The starting design was a 93-residue minibinder directed at the regulatory protein RecX from Bacteroidota, possibly just one domain of it.

Target sequence: MNSGRKYSLLEAKTKLEALCAYQERCSQELDRKMRTWGLDQEDRDALLADLISNNFLSEERFAEAYVSGKVNIKRWGKIKIRQHLKQKAISDYSIKKALEGVEDEVYFGNLRRLTEQKYSTLKGPDDYNKKVKLYRYLSGKGYETEFVREVMEEIMNKK

Starting design: SAEAERAFREGDGEGLLEAYESGSPEDLSAAALEFLKQEIEEVLAELQAKIAASGEPPTPQQERQVKGLQFLIEQLQEDKEAAERREEERRRQ

In silico complex, binder last:
């Protein structure tokens, strides 16, 4: 009852299928949950294989949903998104495919908006230190160096 | 817990589900469990509407999805009823 309700193998399978139906999942997340349910490694591996073979679990769908959420809601750059997906053991193929699905208008619109907003909060002349602060902020959001430089020049060369 | 309370206050169904699955059912109020149950019921209703609109019997995958969501709803109902009993007992003390 308290902490870590135990499940039979069939109950765990049914529960995992419900979780996948609610929202896309990655294998690492489900493995962690099954550990809290007390399942041994053999059973966890078997359940993951079953979910994959029956298309309840898809690395590509998870990566697509993850990328969409981080771009549209958190306004992250692709470098940071790729890093986090690698930490979730998502394959390079699935990461690349998901990131290719990001529309350039949305991606660079986010970068421009973040640049404008941060720039407006920085006081003083457009000196080296101000540019470093802006660059660090945008790089910390995970945007590529070449695009950050381009957008900074565009915004700071106002007309 | 603080995470569960925040998720409930914000209407964050995934955050609440994560708290439910990671912690003890005792960490969630009856109201939070009812909210989460309703979230799962909405997903089930959407799936059943999709099946009905297709005009065809559910596929084996869809049948398993329905059963899984129903199982989770039943579990949430039981845990909500337990929470209601704990909350009522605390009111009497």

Every structure here was computed, and every effect reflects a prediction model's assessment of the interface, not a measurement.

The binder met the target with three helices. On helix 2, L17 lay against target L19 and Y22, while E14, E18 and E21 formed salt bridges with target R25, K33 and K15, respectively. On helix 3, E39, I40 and V43 gathered around target Y22. Helix 4 ran from target N55 and F56, beside binder Q61 and Q65, to target T14, K15 and A18, beside binder F71 and L72.

The first mutant changed R to Q at position 64 in helix 4, and predicted affinity was far lower. R64 had formed salt bridges with target E17 and D50, hydrogen-bonded to N54 and rested against F56, although it lay near the positive K13. The model could not place the mutant reliably. Neutral glutamine cannot form salt bridges, which this design may have depended on.

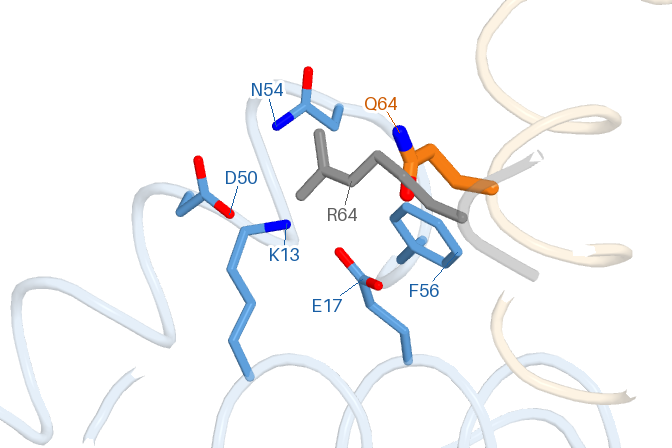
R to Q at position 64, with the old side chain in gray, the new one in orange, and target K13, E17, D50, N54 and F56 in blue. Only one of the repeated predictions is pictured each time, with dashes for its possible hydrogen bonds; a bond that most other predictions lack is treated as absent in the text.

Changing S to L at position 24, in a binder loop, was predicted to be damaging. Neither residue made lasting contact with the target, so the contacts do not explain the loss.

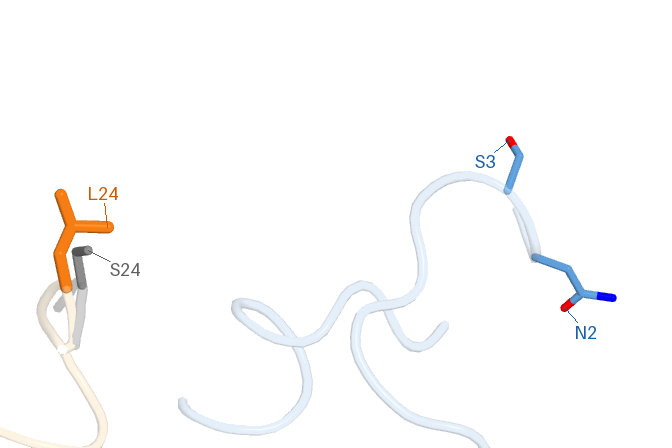
S to L at position 24, with target N2 and S3.

With G to A at position 68 in helix 4, the binder was more likely to bind, by the model. Glycine had only grazed target T14 and A18, whereas alanine settled against E17 and A18, although binder R64 stopped packing against E17. The added methyl group probably filled a small gap, and alanine also favors a helix more than glycine does. This mutant became the best design so far.

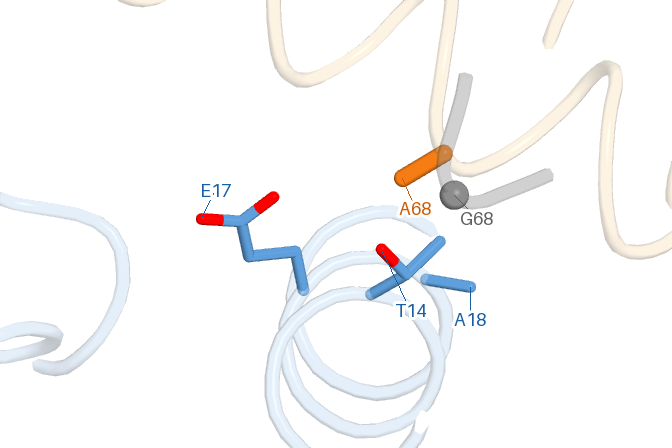
G to A at position 68, with target T14, E17 and A18.

Substituting I to Y at position 40 in helix 3 lowered predicted affinity sharply. I40 had leaned on target Y22, and with tyrosine no dependable binding arrangement emerged. The larger ring may not have fitted the interface as it then stood.

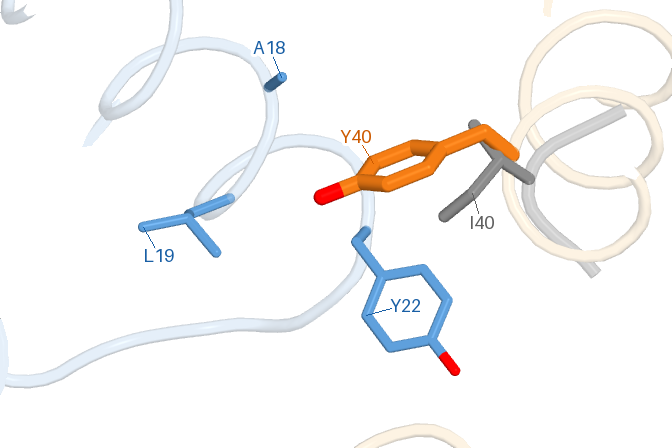
I to Y at position 40, with target A18, L19 and Y22.

The next mutant paired I to L at position 40 with Q to F at position 75 and was predicted to be very damaging. I40 had contacted target Y22, while Q75, on helix 4, no longer had a regular partner. The mutant's placement was uncertain, and the loss could have come from either substitution.

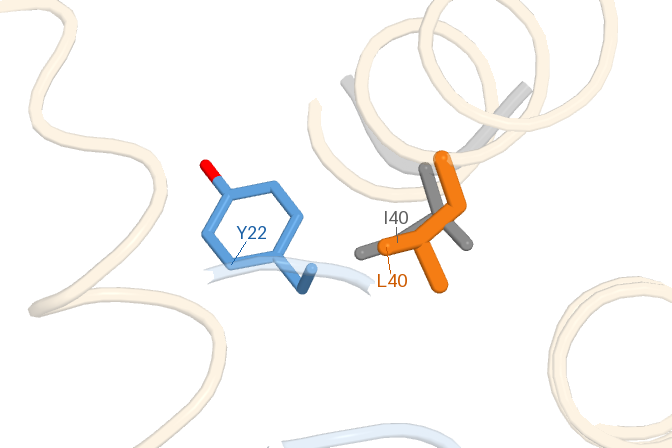
I to L at position 40, with target Y22.

Combining S to T at position 29 with F to Y at position 71 raised predicted affinity. Loop position 29 stayed clear of the target, and Y71 on helix 4 lay against target T14 just as F71 had. Tyrosine keeps the aromatic ring and adds a hydroxyl, but no new contact accounted for the gain. Both substitutions were carried forward.

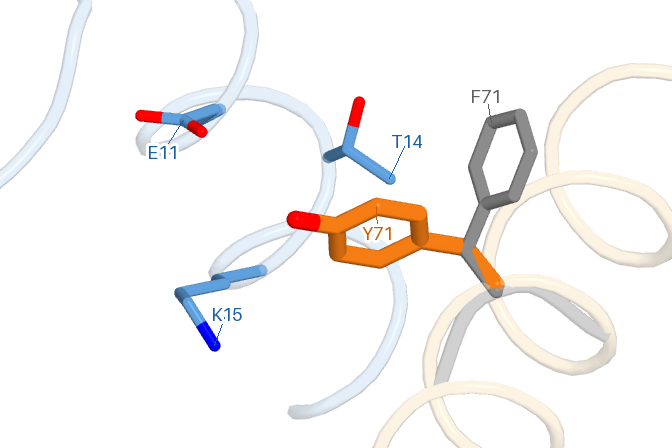
F to Y at position 71, with target E11, T14 and K15.

On this updated design, I to Y at position 40 made the binder far less likely to bind, by the model. Where I40 had met target Y22, tyrosine again left the complex without a reliable structure. The changes at positions 29 and 71 had apparently not helped accommodate it.

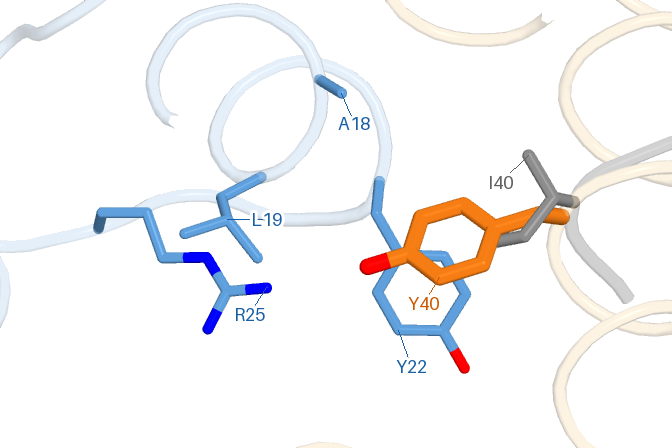
I to Y at position 40, with target A18, L19, Y22 and R25.

Predicted affinity was much lower for E to F at position 18 together with I to K at position 40. The binder sat differently on the target. F18, on helix 2, lay against target R32 and K33 in place of the salt bridge to K33, and K40 hydrogen-bonded to target Q23 instead of packing on Y22. Losing a charge pair, putting a charge at a hydrophobic contact, or both could have been responsible.

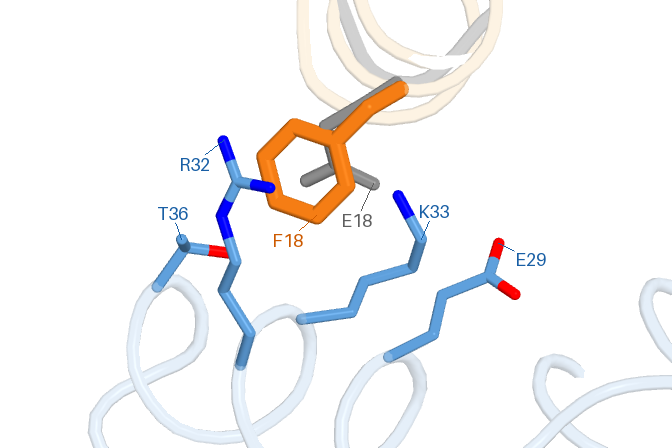
E to F at position 18, with the old binder overlaid on the new pose and target E29, R32, K33 and T36 drawn.

A mutant carrying L to M at position 17 and R to F at position 64 was predicted to be severely damaging. L17 had nestled against target L19 and Y22, and R64 had paired with target E17 and D50. Methionine is more flexible than leucine, and phenylalanine offers those acids no partner, but without a trustworthy structure the cause remained open.

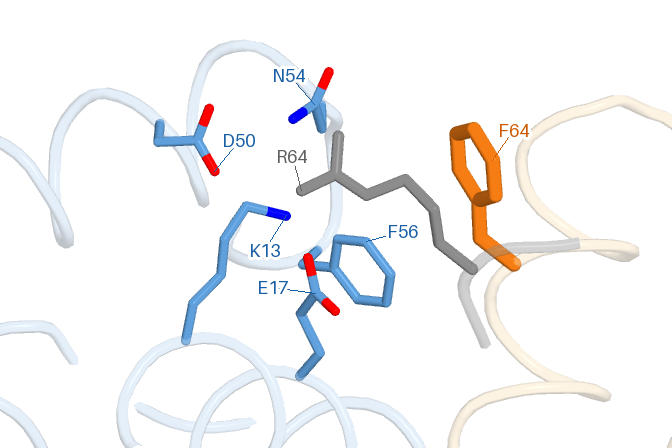
R to F at position 64, with target K13, E17, D50, N54 and F56.

Introducing E to L at position 14 and Q to L at position 61 gave far lower predicted affinity. L14 kept the backbone hydrogen bond to target Y22 but gave up the salt bridge with R25. L61 still touched target N55 and F56 but could not hydrogen-bond to the N55 backbone. Elsewhere, binder E21 replaced E18 as the partner of target K33, and binder E39 lost its hydrogen bond to Y22. The leucines thus preserved packing, and the missing polar interactions plausibly explained the drop.

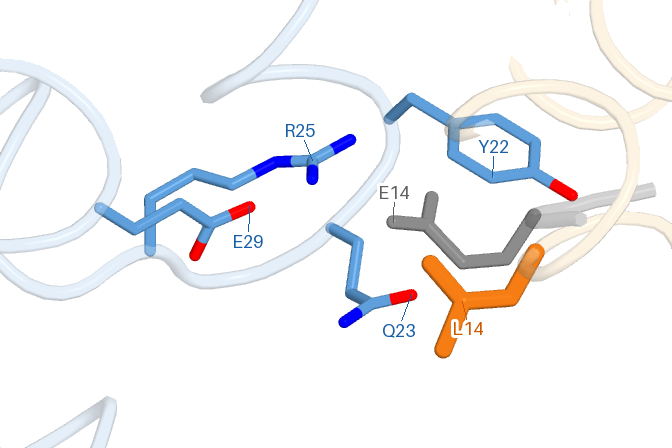
E to L at position 14, with target Y22, Q23, R25 and E29.

Next, E to V at position 21 and I to Y at position 40 together were predicted to be advantageous. By this stage E21 only brushed the target. V21 tucked against target L19 and the long side chains of K15 and K33, with backbone hydrogen bonds to Y7 and W37. Y40 kept the contact with target Y22, reached A18 and A21, and hydrogen-bonded to the A18 backbone. Binder L17 also gained target A18, and binder Y20 and G23 made backbone hydrogen bonds to K15 and Y7, while binder E14 and V43 lost their contacts with Y22.

Tyrosine alone had been very damaging in the same design, so its predicted effect depended on position 21. Valine may have let helix 2 seat itself in a way that suited the ring, although it was never tried alone. The pair entered the best design so far.

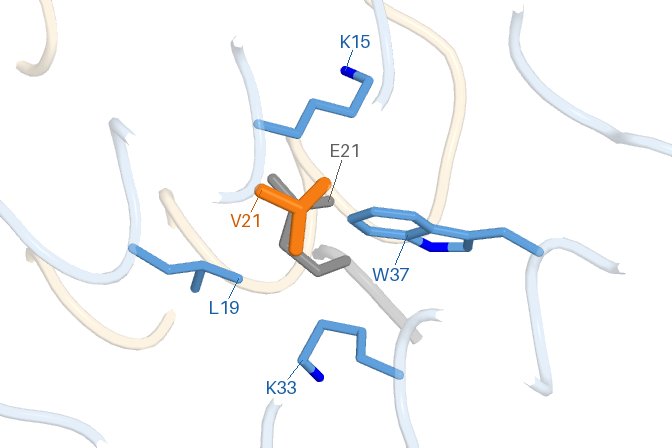
E to V at position 21, with target K15, L19, K33 and W37.

With R to Q at position 64 and D to E at position 79, predicted affinity was higher. Q64 retained the contact with target N54, shedding both the salt bridge to E17 and the nearness to the like-charged K13. Position 79 had no consistent contact before or after. R64 had already lost its link to target D50, so it may have mattered less than in the starting design, though a contribution from E79 could not be excluded. Both substitutions were kept.

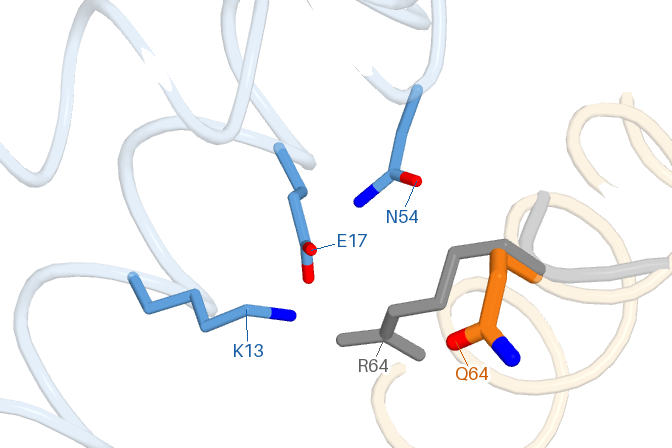
R to Q at position 64, with target K13, E17 and N54.

Changing E to D at position 39 and Y to N at position 40 left the binder much less likely to bind, by the model. D39 and binder E14 gained hydrogen bonds to target Y22, but N40 reached only Y22, losing A18 and A21. Binder L17 also let go of target A18, and V21 of K33 and W37. The new polar contacts apparently could not replace the ring's broad packing, although the two substitutions were not separated.

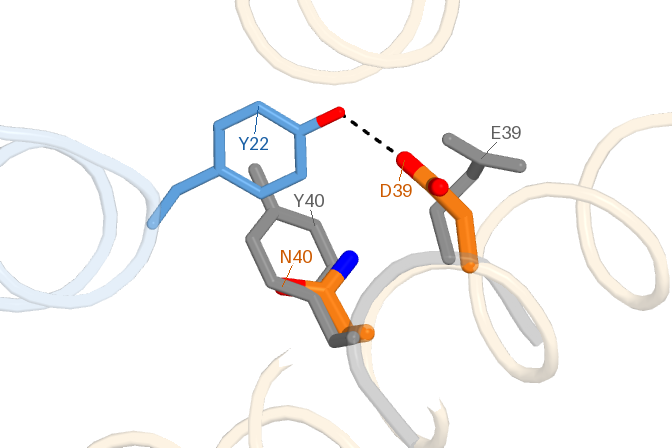
Y to N at position 40 and E to D at position 39, with the old binder overlaid on the new pose and target Y22 drawn.

The single substitution L to V at position 72 in helix 4 was predicted to be highly damaging. Leucine had spanned target T14 and A18, whereas the shorter valine touched only A18. Binder E39 gained a hydrogen bond to target Y22, but V21 lost K33 and W37, and Q61 lost N54. Leucine's reach seemed to help seat the wider interface.

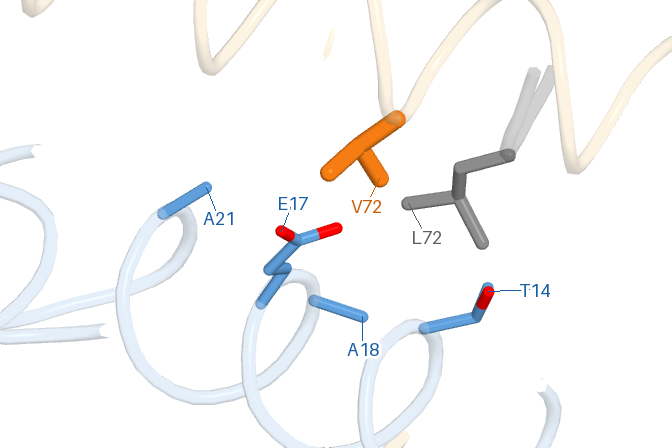
L to V at position 72, with target T14, E17, A18 and A21.

For E to K at position 18 with Q to A at position 65, predicted affinity fell steeply. E18 had paired with target K33, and Q65 had hydrogen-bonded to the backbone of target N54 and N55 while resting on F56. The model found no convincing arrangement. Lysine would be expected to repel K33, and alanine cannot make those hydrogen bonds, so either could have hurt.

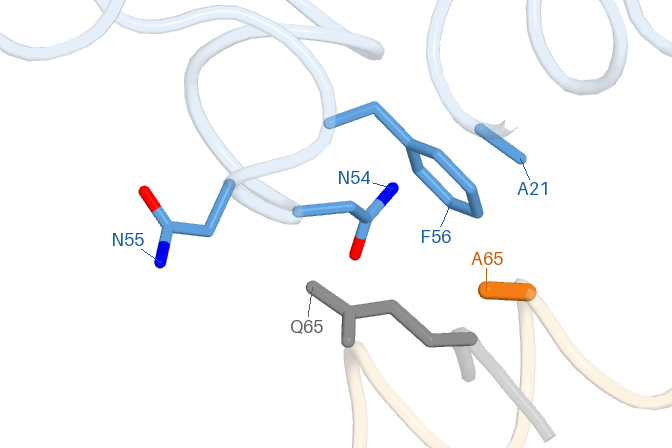
Q to A at position 65, with target A21, N54, N55 and F56.

Pairing E to D at position 14 with Q to L at position 65 made binding far less likely, by the model, and no reliable complex was obtained. Aspartate keeps the charge but may have been too short to reach target R25 as E14 had. Leucine lacks the amide with which Q65 held the backbone of target N54 and N55. Their separate effects remained unknown.

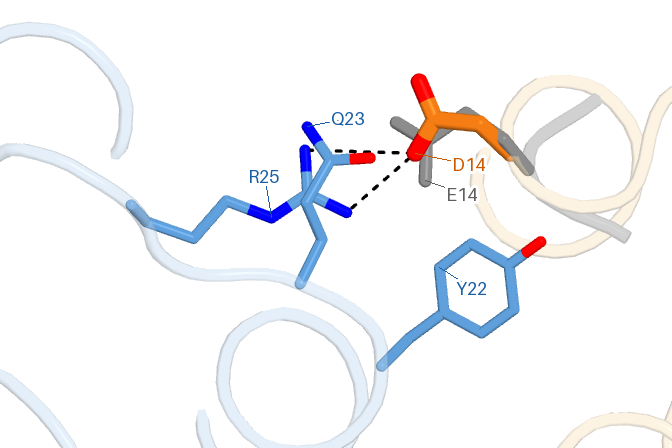
E to D at position 14, with target Y22, Q23 and R25.

The best design overall carried E to V at position 21, S to T at 29, I to Y at 40, R to Q at 64, G to A at 68, F to Y at 71 and D to E at 79. Its predicted affinity was far higher than that of the start, and its interface was modelled with confidence.

Final design: SAEAERAFREGDGEGLLEAYVSGSPEDLTAAALEFLKQEYEEVLAELQAKIAASGEPPTPQQEQQVKALQYLIEQLQEEKEAAERREEERRRQ

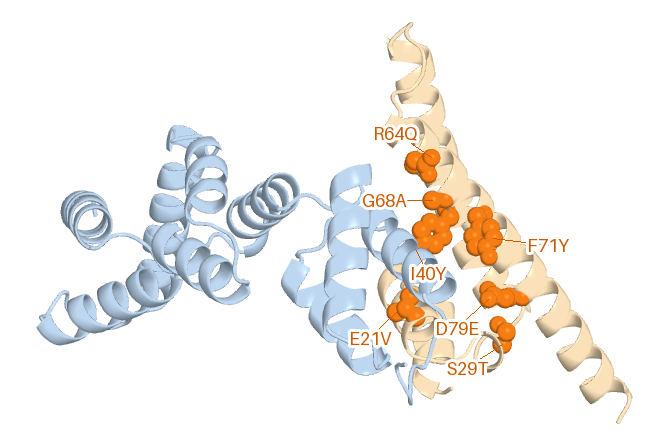
The whole final complex, with the target in pale blue, the binder in pale orange and the side chains that differ from the start as orange spheres.

Against this target, the predictions favored close hydrophobic packing on the helical surface from T14 to Y22. On the binder, that meant leucine at 17, valine at 21 together with tyrosine at 40, an aromatic ring at 71 and leucine at 72. Alanine was preferred to glycine at 68 and ended up against target F56. Around this core, the favored designs kept glutamates at 14 and 18 facing target R25 and K33, and glutamines at 61 and 65 by target N54 and N55, although these were only ever altered in double mutants.

The predictions argued against shortening L72, removing those polar partners, or introducing tyrosine at 40 while glutamate remained at 21. They favored keeping arginine at 64 while it bridged target E17 and D50, and accepted glutamine there only in a later design with more packing elsewhere.